An arginine stood on a helix at this binding site, with a long greasy stem, a charged tip and a backbone open to hydrogen bonding. It belonged to our target, a putative restriction endonuclease domain-containing protein from Lewinellaceae, possibly just one domain of it. The binder was a nanobody of 112 residues. Every structure here was computed, and every verdict on binding was drawn from those models rather than measured.

The target: MTALPMQSVAPRDINLGALGIQPFKITLERYTALIDAGFLDENDKVELIFGQLVEIMPVGKKHGDCIDDLNDFFTPQYFKTHRCRVQNPVNLAHNSQPEPDFALINRASYAQRDGNPIVDDIDLLIEVSDSTLSFDRTIKTNLYAYSGVNEYWIVNLVENVIEVHLSPDLKSGLYNSVSRFGLEEQFESPFCGRVSVKELIKL

The starting nanobody: EVQLVESGGGLVQAGGSLRLSCVASGINLSASTLAWYRQPPGNERDWVATIILWMESYADSVKGRFTVSRDNAKNTLYLQMNSLEPEDTATYYCWDQLNRIWGQGTLVTVSS

A model of the two together, with the target as the first chain:
Amino acid sequence: MTALPMQSVAPRDINLGALGIQPFKITLERYTALIDAGFLDENDKVELIFGQLVEIMPVGKKHGDCIDDLNDFFTPQYFKTHRCRVQNPVNLAHNSQPEPDFALINRASYAQRDGNPIVDDIDLLIEVSDSTLSFDRTIKTNLYAYSGVNEYWIVNLVENVIEVHLSPDLKSGLYNSVSRFGLEEQFESPFCGRVSVKELIKL
Amino acid sequence: EVQLVESGGGLVQAGGSLRLSCVASGINLSASTLAWYRQPPGNERDWVATIILWMESYADSVKGRFTVSRDNAKNTLYLQMNSLEPEDTATYYCWDQLNRIWGQGTLVTVSS
């Protein structure tokens, strides 16, 4: 993955941690209050990860097409029992409100929520990775494991594989099972059964 | 060439201390989540500690005795092990989550 050219030293490029300055941690409650008051909205393109505001990268054509393909695959099969939640918030542990690219939200449990879905409502969570692979493989993986997300996929458009994460360990922030499957392979999902990678990554 | 190389293992008396190092080459550790695991003789590999950018977590068996840290300038992950007991005897491995690679391991033997 090629990094964007560096511009001149700008405020967003300064590492305050290297200067011994700690960023202010935002609680989920405070973040929600900022949204409810209209100080943050969908146009700000941010998510809350471990108490930090994180910029959501723009969606390119490959990424958007893959999300469309996921929707085409899952919606006909699951619309009666699940919401296919696309790039909308979920409330997770450690003061976090990510916006996963795709999530299967259980309708029965979610009907009882007075807010965004929580981990108990999430049967499958998927990130589609093109320019964000490092983030999806590290920080987001750790957040999802700490939160107890039982099945997490990275649809890796850089290498054309699906990386399947199972058995989260809430103490380590790691998944005990991580497997990768290429275009010609199939795998068994605890949630949805047999999956052919070619059905989800279309070249 | 991408690799992780652990060092600092050896024989130590119970109650003693060791510091393990894991030096990366061909990759940059600063963006990754890093972990230590250990494999006691004849047993499976057990999680010891994780370091995520600004967070640390530890297995219950080592909490308060072991400290994980990193030095990004040296591209190195550390494990400071204090108050060692014979049950800490194991081969210790570092794990780089971003790159999905293991180190070769370093043996720690704690004698009673």
């Amino acid at each position: 993955m090629t990094a964007l050219p560096m511009q001149s030293v700008a405020p967003r490029d300064i590492n305050l941690g290297a200067l011994g300055i700690q960023p202010f941690k935002i609680t989920l409650e405070r973040y929600t209050a900022l949204i409810d008051a209209g100080f943050l909205d969908e146009n700000d393109k941010v998510e809350l990860i471990f108490g930090q505001l994180v910029e959501i990268m723009p969606v390119g054509k490959k990424h958007g097409d893959c999300i469309d393909d996921l929707n085409d695959f899952f919606t006909p099969q699951y619309f009666k029992t699940h919401r296919c939640r696309v790039q909308n918030p979920v409330n997770l542990a450690h003061n976090s409100q990510p916006e996963p690219d795709f999530a299967l939200i259980n309708r029965a449990s979610y009907a009882q929520r007075d807010g965004n879905p929580i981990v108990d409502d999430i049967d499958l969570l998927i990130e589609v990775s093109d320019s964000t692979l490092s983030f999806d493989r590290t920080i987001k993986t750790n957040l999802y494991a700490y939160s107890g997300v039982n099945e997490y996929w990275i649809v890796n458009l850089v290498e054309n594989v699906i990386e399947v994460h199972l058995s989260p360990d809430l103490k380590s922030g790691l998944y005990n099972s991580v497997s990768r499957f290429g275009l010609e392979e199939q795998f068994e999902s605890p949630f949805c059964g047999r999956v052919s990678v070619k059905e989800l990554i279309k070249l | 060439e991408v690799q992780l190389v652990e060092s600092g293992g050896g024989l130590v008396q119970a109650g003693g201390s060791l510091r393990l190092s894991c030096v990366a080459s061909g990759i940059n550790l600063s963006a990754s989540t890093l972990a230590w695991y250990r494999q006691p003789p004849g047993n499976e590999r057990d999680w010891v500690a994780t370091i995520i950018l600004w967070m640390e977590s530890y297995a219950d068996s080592v909490k308060g005795r072991f400290t994980v840290s990193r030095d990004n300038a040296k591209n190195t992950l550390y494990l400071q092990m204090n108050s060692l007991e014979p049950e800490d005897t194991a081969t210790y491995y570092c794990w780089d989550q971003l790159n999905r690679i293991w180190g070769q391991g370093t043996l720690v033997t704690v004698s009673s």

I number each chain sequentially, without an antibody numbering scheme. That arginine was the target's R137, and N142 lay further along the helical stretch. The binder's CDR3 met this region through Q97, L98 and R100, while T33 in CDR1 hydrogen-bonded to N142. CDR2 reached the target's F50, H94 and Y146, and the framework covered a target loop bearing K171, S172 and L174.

We begin in CDR2 with M55I, which brought no real shift in predicted binding. The methionine had touched the target's F50 and H94. The shorter isoleucine kept only F50, and the binder's W54 slipped off that ring. Those lost contacts apparently mattered little, and the starting design remained the running best.

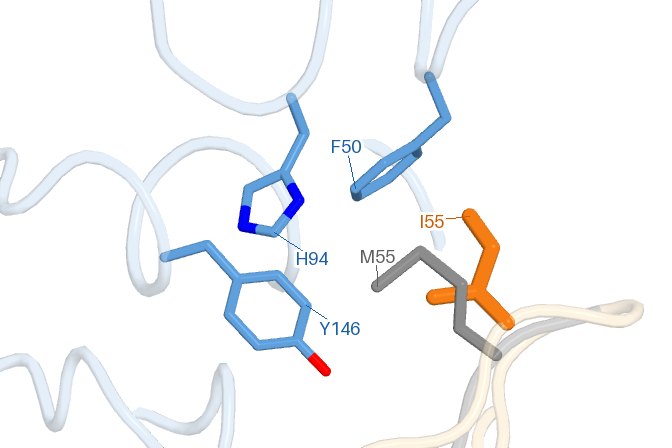
M55I beside the target's F50, H94 and Y146, with the old side chain gray, the new one orange and target residues blue. Only one of the repeated predictions is pictured each time, with dashes for its possible hydrogen bonds; only those that persist from model to model count as bonds in the text.

After Q97L, in CDR3, the predicted affinity was far lower. Glutamine had hydrogen-bonded to the target's N142 and to the backbone of R137. Leucine, similar in size but without an amide, merely rested against the target's T141, and the binder's W54 again left F50. This edit came alone, so I infer that the spot needed a polar partner. It was dropped.

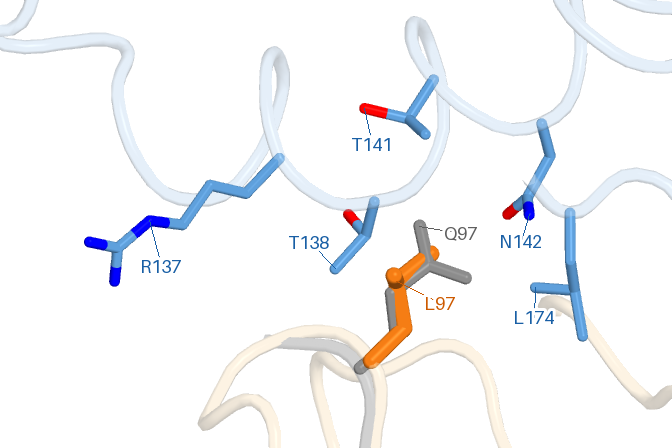
Q97L with the target's R137, T138, T141, N142 and L174.

In the next candidate, S57Y, L98I and R100K rendered the binder far less sticky in the prediction. In CDR2, S57 had hydrogen-bonded to the target's Y146 and the backbone of K171. L98 had nestled against the target's S134, R137 and T138, and R100 had formed a salt bridge with its E163. The edited binder could not be placed reliably, leaving no new contacts to interpret. None of the edits was kept.

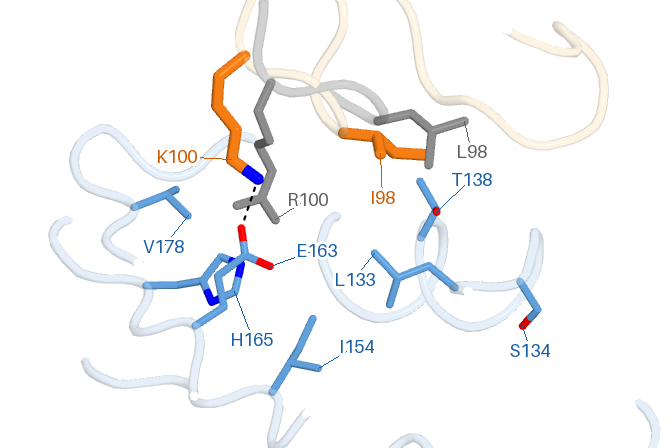
R100K and L98I near target residues including S134, T138, E163 and V178.

Introducing A31S, I52V and R100F gave us an improvement in predicted binding. Position 31, in CDR1, only grazed the target's T138 before and after. In CDR2, the smaller V52 kept the target's N142 but let go of Y146. At position 100, the arginine's salt bridge had come with a positive charge close to the target's R137, whereas phenylalanine lay against R137 and V178. Trading repulsion for nonpolar contact is a plausible explanation, though no edit was isolated. All three went into the new running best.

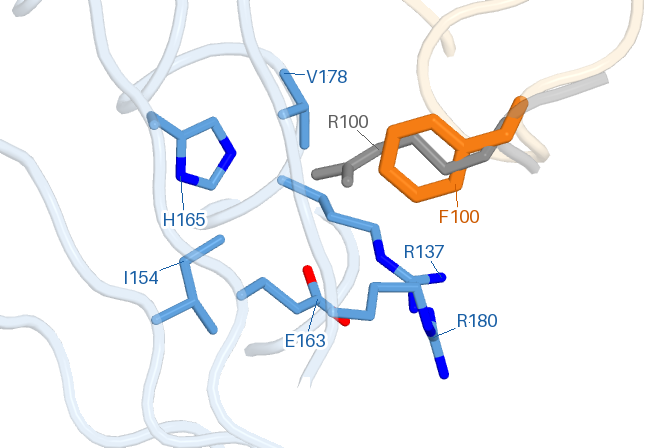
R100F among target residues including R137, E163, V178 and R180.

After S31D, T33H and L98I, the computed affinity was much lower. D31 drifted clear of the target. The larger H33 gave up threonine's hydrogen bond to the target's N142 and leaned on F135 instead. I98 held only T138, losing leucine's contacts with S134 and R137, including a backbone hydrogen bond, and the binder's F100 moved from the target's R137 to R180. The grip on the helix seemed to have loosened in several places, and the running best stood.

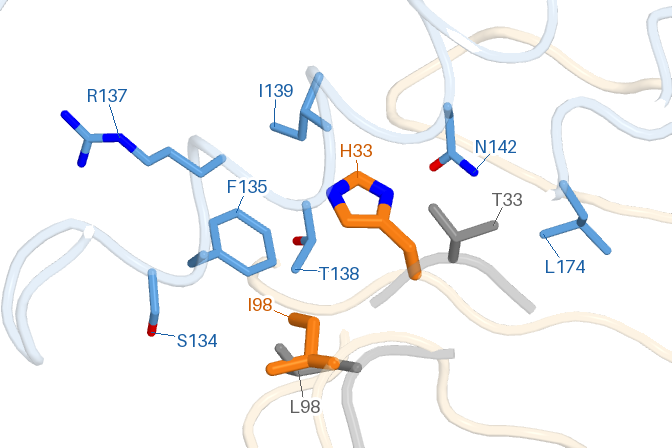
T33H and L98I with target residues including S134, F135, R137, T138 and N142.

The CDR1 edit N28D left the modelled binder no more or less sticky. Neither asparagine nor aspartate made a lasting contact with the target, so the added charge presumably had nothing to act on. It was not carried forward.

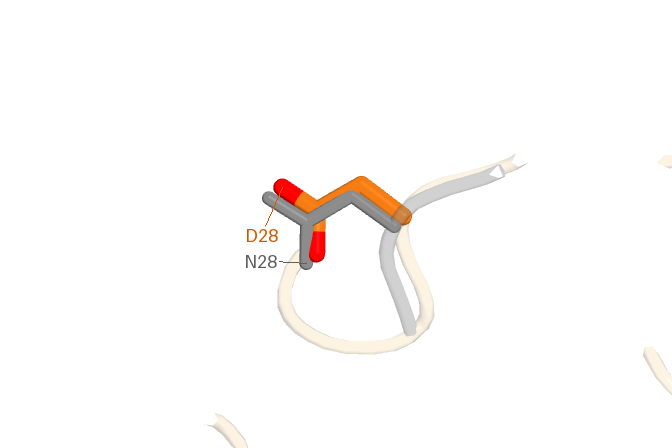
N28D, with no target residue close enough to be drawn.

With S32N, W54N and M55V, what we got was a decline in predicted binding. Position 32 just brushed the target's T138 either way. In the running best, the tryptophan had covered the target's P23 and Q52, but asparagine only skimmed K25. Valine kept the target's F50 while losing H94 and Y146, which methionine had by now also reached. The binder's V52 and L53 moved onto F50, yet this apparently did not make up for the lost surface. The edits were discarded.

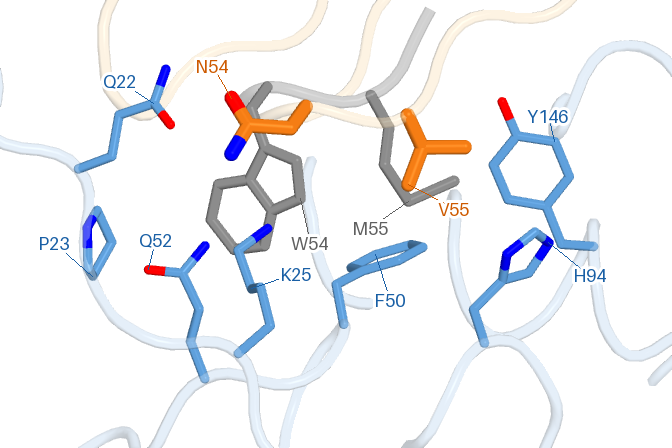
W54N and M55V near target residues including P23, K25, F50, Q52, H94 and Y146.

After N28T, M55I and F100M, the expected affinity was about the same. T28 stayed away from the target, and I55 again touched only F50. M100 kept the target's V178 but not R137, which suggested that an aromatic ring was not essential there and another nonpolar side chain could serve. The running best did not change.

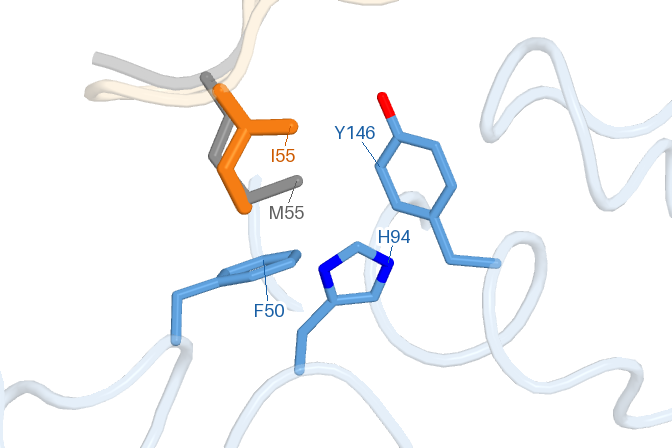
M55I with the target's F50, H94 and Y146.

Together, S31Y, L53V and S57I made the binder much less sticky in the model. Y31 hardly reached the target's S134 and T138, and position 53 touched I139 as either leucine or valine. I57 still met the target's Y146 but had no hydroxyl to bond with it. Elsewhere, the binder's D60 lost its salt bridge to the target's K171, and V52 left N142. New contacts appeared with the target's T138, I139 and R180, but the lost polar pairings probably counted for more. Nothing was kept.

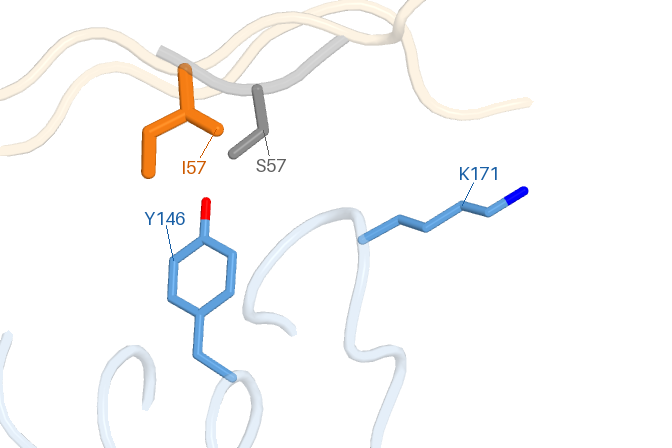
S57I beside the target's Y146 and K171.

Bringing in V52L, L53Y and L98V produced a steep decline in predicted binding. L52 added the target's T138 and I139 to its contact with N142, and Y53 stayed on I139. The shorter V98, however, retained only R137, without the backbone hydrogen bond. The binder's Q97 lost its own bond to R137 and touched L174, F100 came off R137, and the salt bridge from D60 to the target's K171 broke. Extra bulk in CDR2, less reach in CDR3, or both may have unseated the binder. We stayed with the running best.

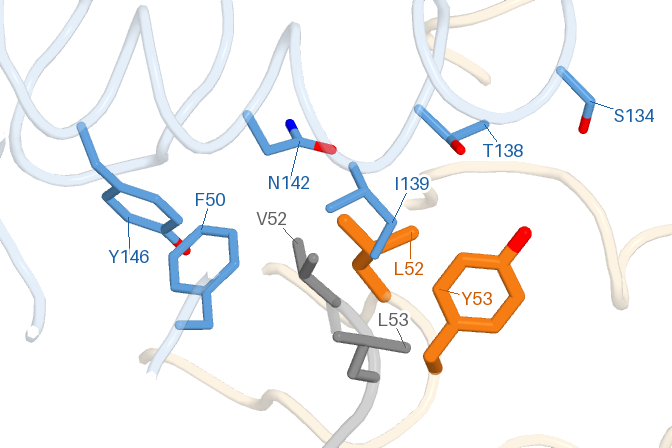
V52L and L53Y with target residues including F50, T138, I139, N142 and Y146.

After L34F, in CDR1, the predicted affinity was higher. Neither side chain had a stable contact with the target, so direct contacts did not explain this. Position 34 usually points into a nanobody's core, and a larger residue there may have adjusted the surrounding loops. In the model, the binder's W95 gained the target's L174, while F100 lost R137. This became the running best.

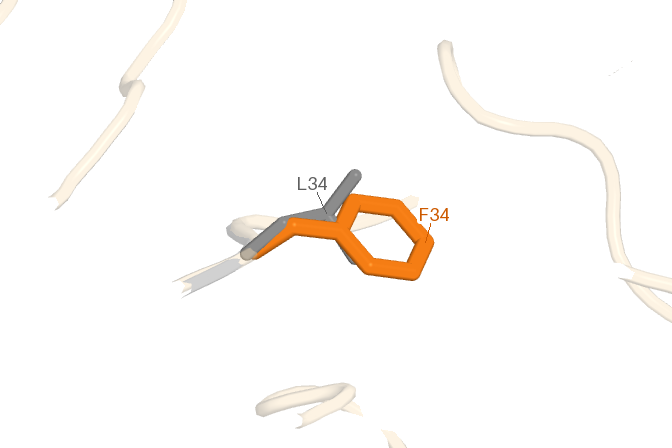
L34F, with no target residue near enough to appear.

The combination of S30I, S57F and F100Y rendered the modelled binder less sticky. I30 faintly touched the target's N15, where serine had been clear of the surface, and Y100 added R137 to the contact with V178. F57 lay against the target's H94 and Y146 but forfeited serine's hydrogen bonds to Y146 and the K171 backbone. The binder's M55 also lost H94 and Y146. As with isoleucine earlier, a bulkier residue at 57 may have been a poor trade for a small hydroxyl, though neither was tried alone. These edits were dropped.

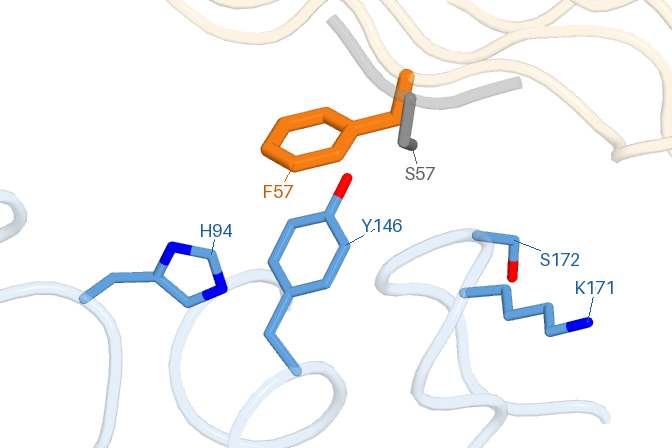
S57F among the target's H94, Y146, K171 and S172.

Introducing S30G, W54D and M55I yielded an improvement in computed binding. Position 30 remained off the target, and I55 once more kept F50 alone. D54 abandoned tryptophan's contacts with the target's P23 and Q52 and formed a salt bridge with K25, the lysine that neutral asparagine had only skimmed. Since M55I had made little difference before, that charge pair was a likely contributor, although I cannot exclude an effect of glycine on CDR1. All three joined the running best.

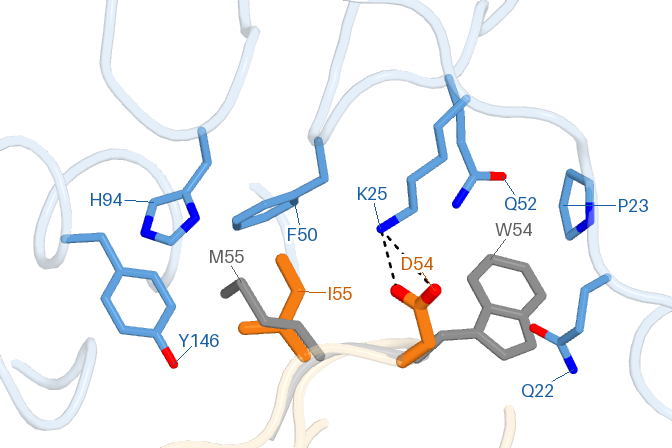
M55I and W54D near target residues including P23, K25, F50 and Q52.

After L98I by itself, the predicted affinity was far lower. Isoleucine touched the same target residues as leucine, S134, R137 and T138, and kept the backbone hydrogen bond to R137, so the contacts offered no explanation. Perhaps branching next to the backbone spoiled the fit or strained the loop. That would agree with the earlier candidates carrying isoleucine or valine here. Leucine stayed.

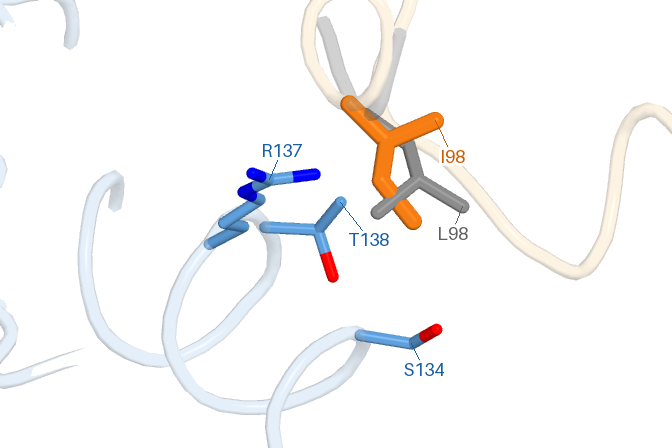
L98I against the target's S134, R137 and T138.

In the next candidate, S32A, I55L and L98S left the binder far less sticky by prediction. A32 lost a marginal contact with the target's T138, while L55 added H94 and Y146 to F50. S98 scarcely reached the target's S134, R137 and T138, which leucine had fitted against, and the backbone hydrogen bond was gone. Serine was probably too small and polar for that patch, though it was not tested alone. The running best was retained.

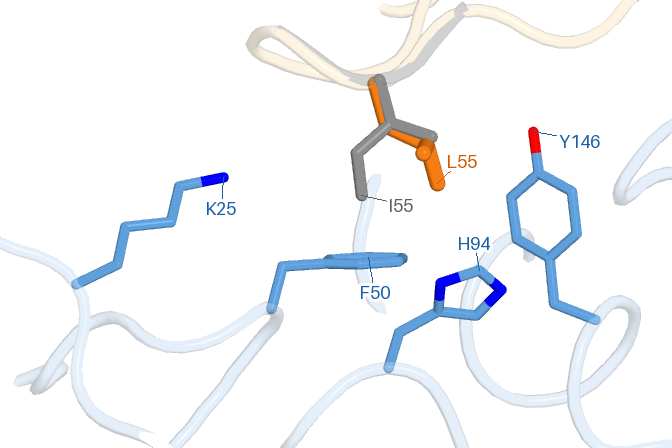
I55L with the target's K25, F50, H94 and Y146.

The best design overall therefore carried S30G, A31S, L34F, I52V, W54D, M55I and R100F. Its interface was modelled with confidence, and it was predicted to bind far better than the start.

The final nanobody: EVQLVESGGGLVQAGGSLRLSCVASGINLGSSTFAWYRQPPGNERDWVATIVLDIESYADSVKGRFTVSRDNAKNTLYLQMNSLEPEDTATYYCWDQLNFIWGQGTLVTVSS

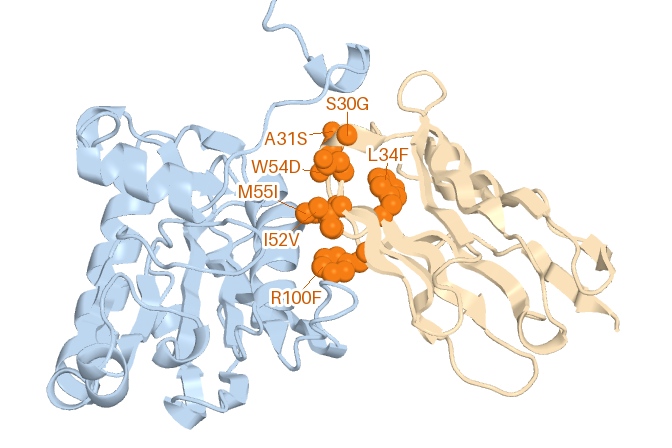
The whole final complex, with the target pale blue, the binder pale orange and side chains that differ from the start as orange spheres.

So what did this target want? Above all, the predictions favored a close fit to its helix: the binder's Q97 hydrogen-bonding to R137 and N142, and L98 lying against S134, R137 and T138. They also favored keeping the binder's small hydroxyl residues, T33 for the target's N142, T50 for its S172 backbone and S57 for its Y146.

Around those, the preferred binder offered aspartates at 54 and 60 to the target's K25 and K171, and an uncharged, nonpolar residue at 100 to R137 and V178. Its V52, L53 and I55 covered the target's F50, with methionine also tolerated at 55. Its Y37, W47 and W95 covered the loop from K171 to L174, and phenylalanine at 34 seemed to help from behind the interface. The clearest things to avoid were replacing the amide at 97 with a hydrocarbon and swapping out the leucine at 98, even for its isomer. Bulk at 33 or 57 was suspect too, though that evidence came only from combined edits.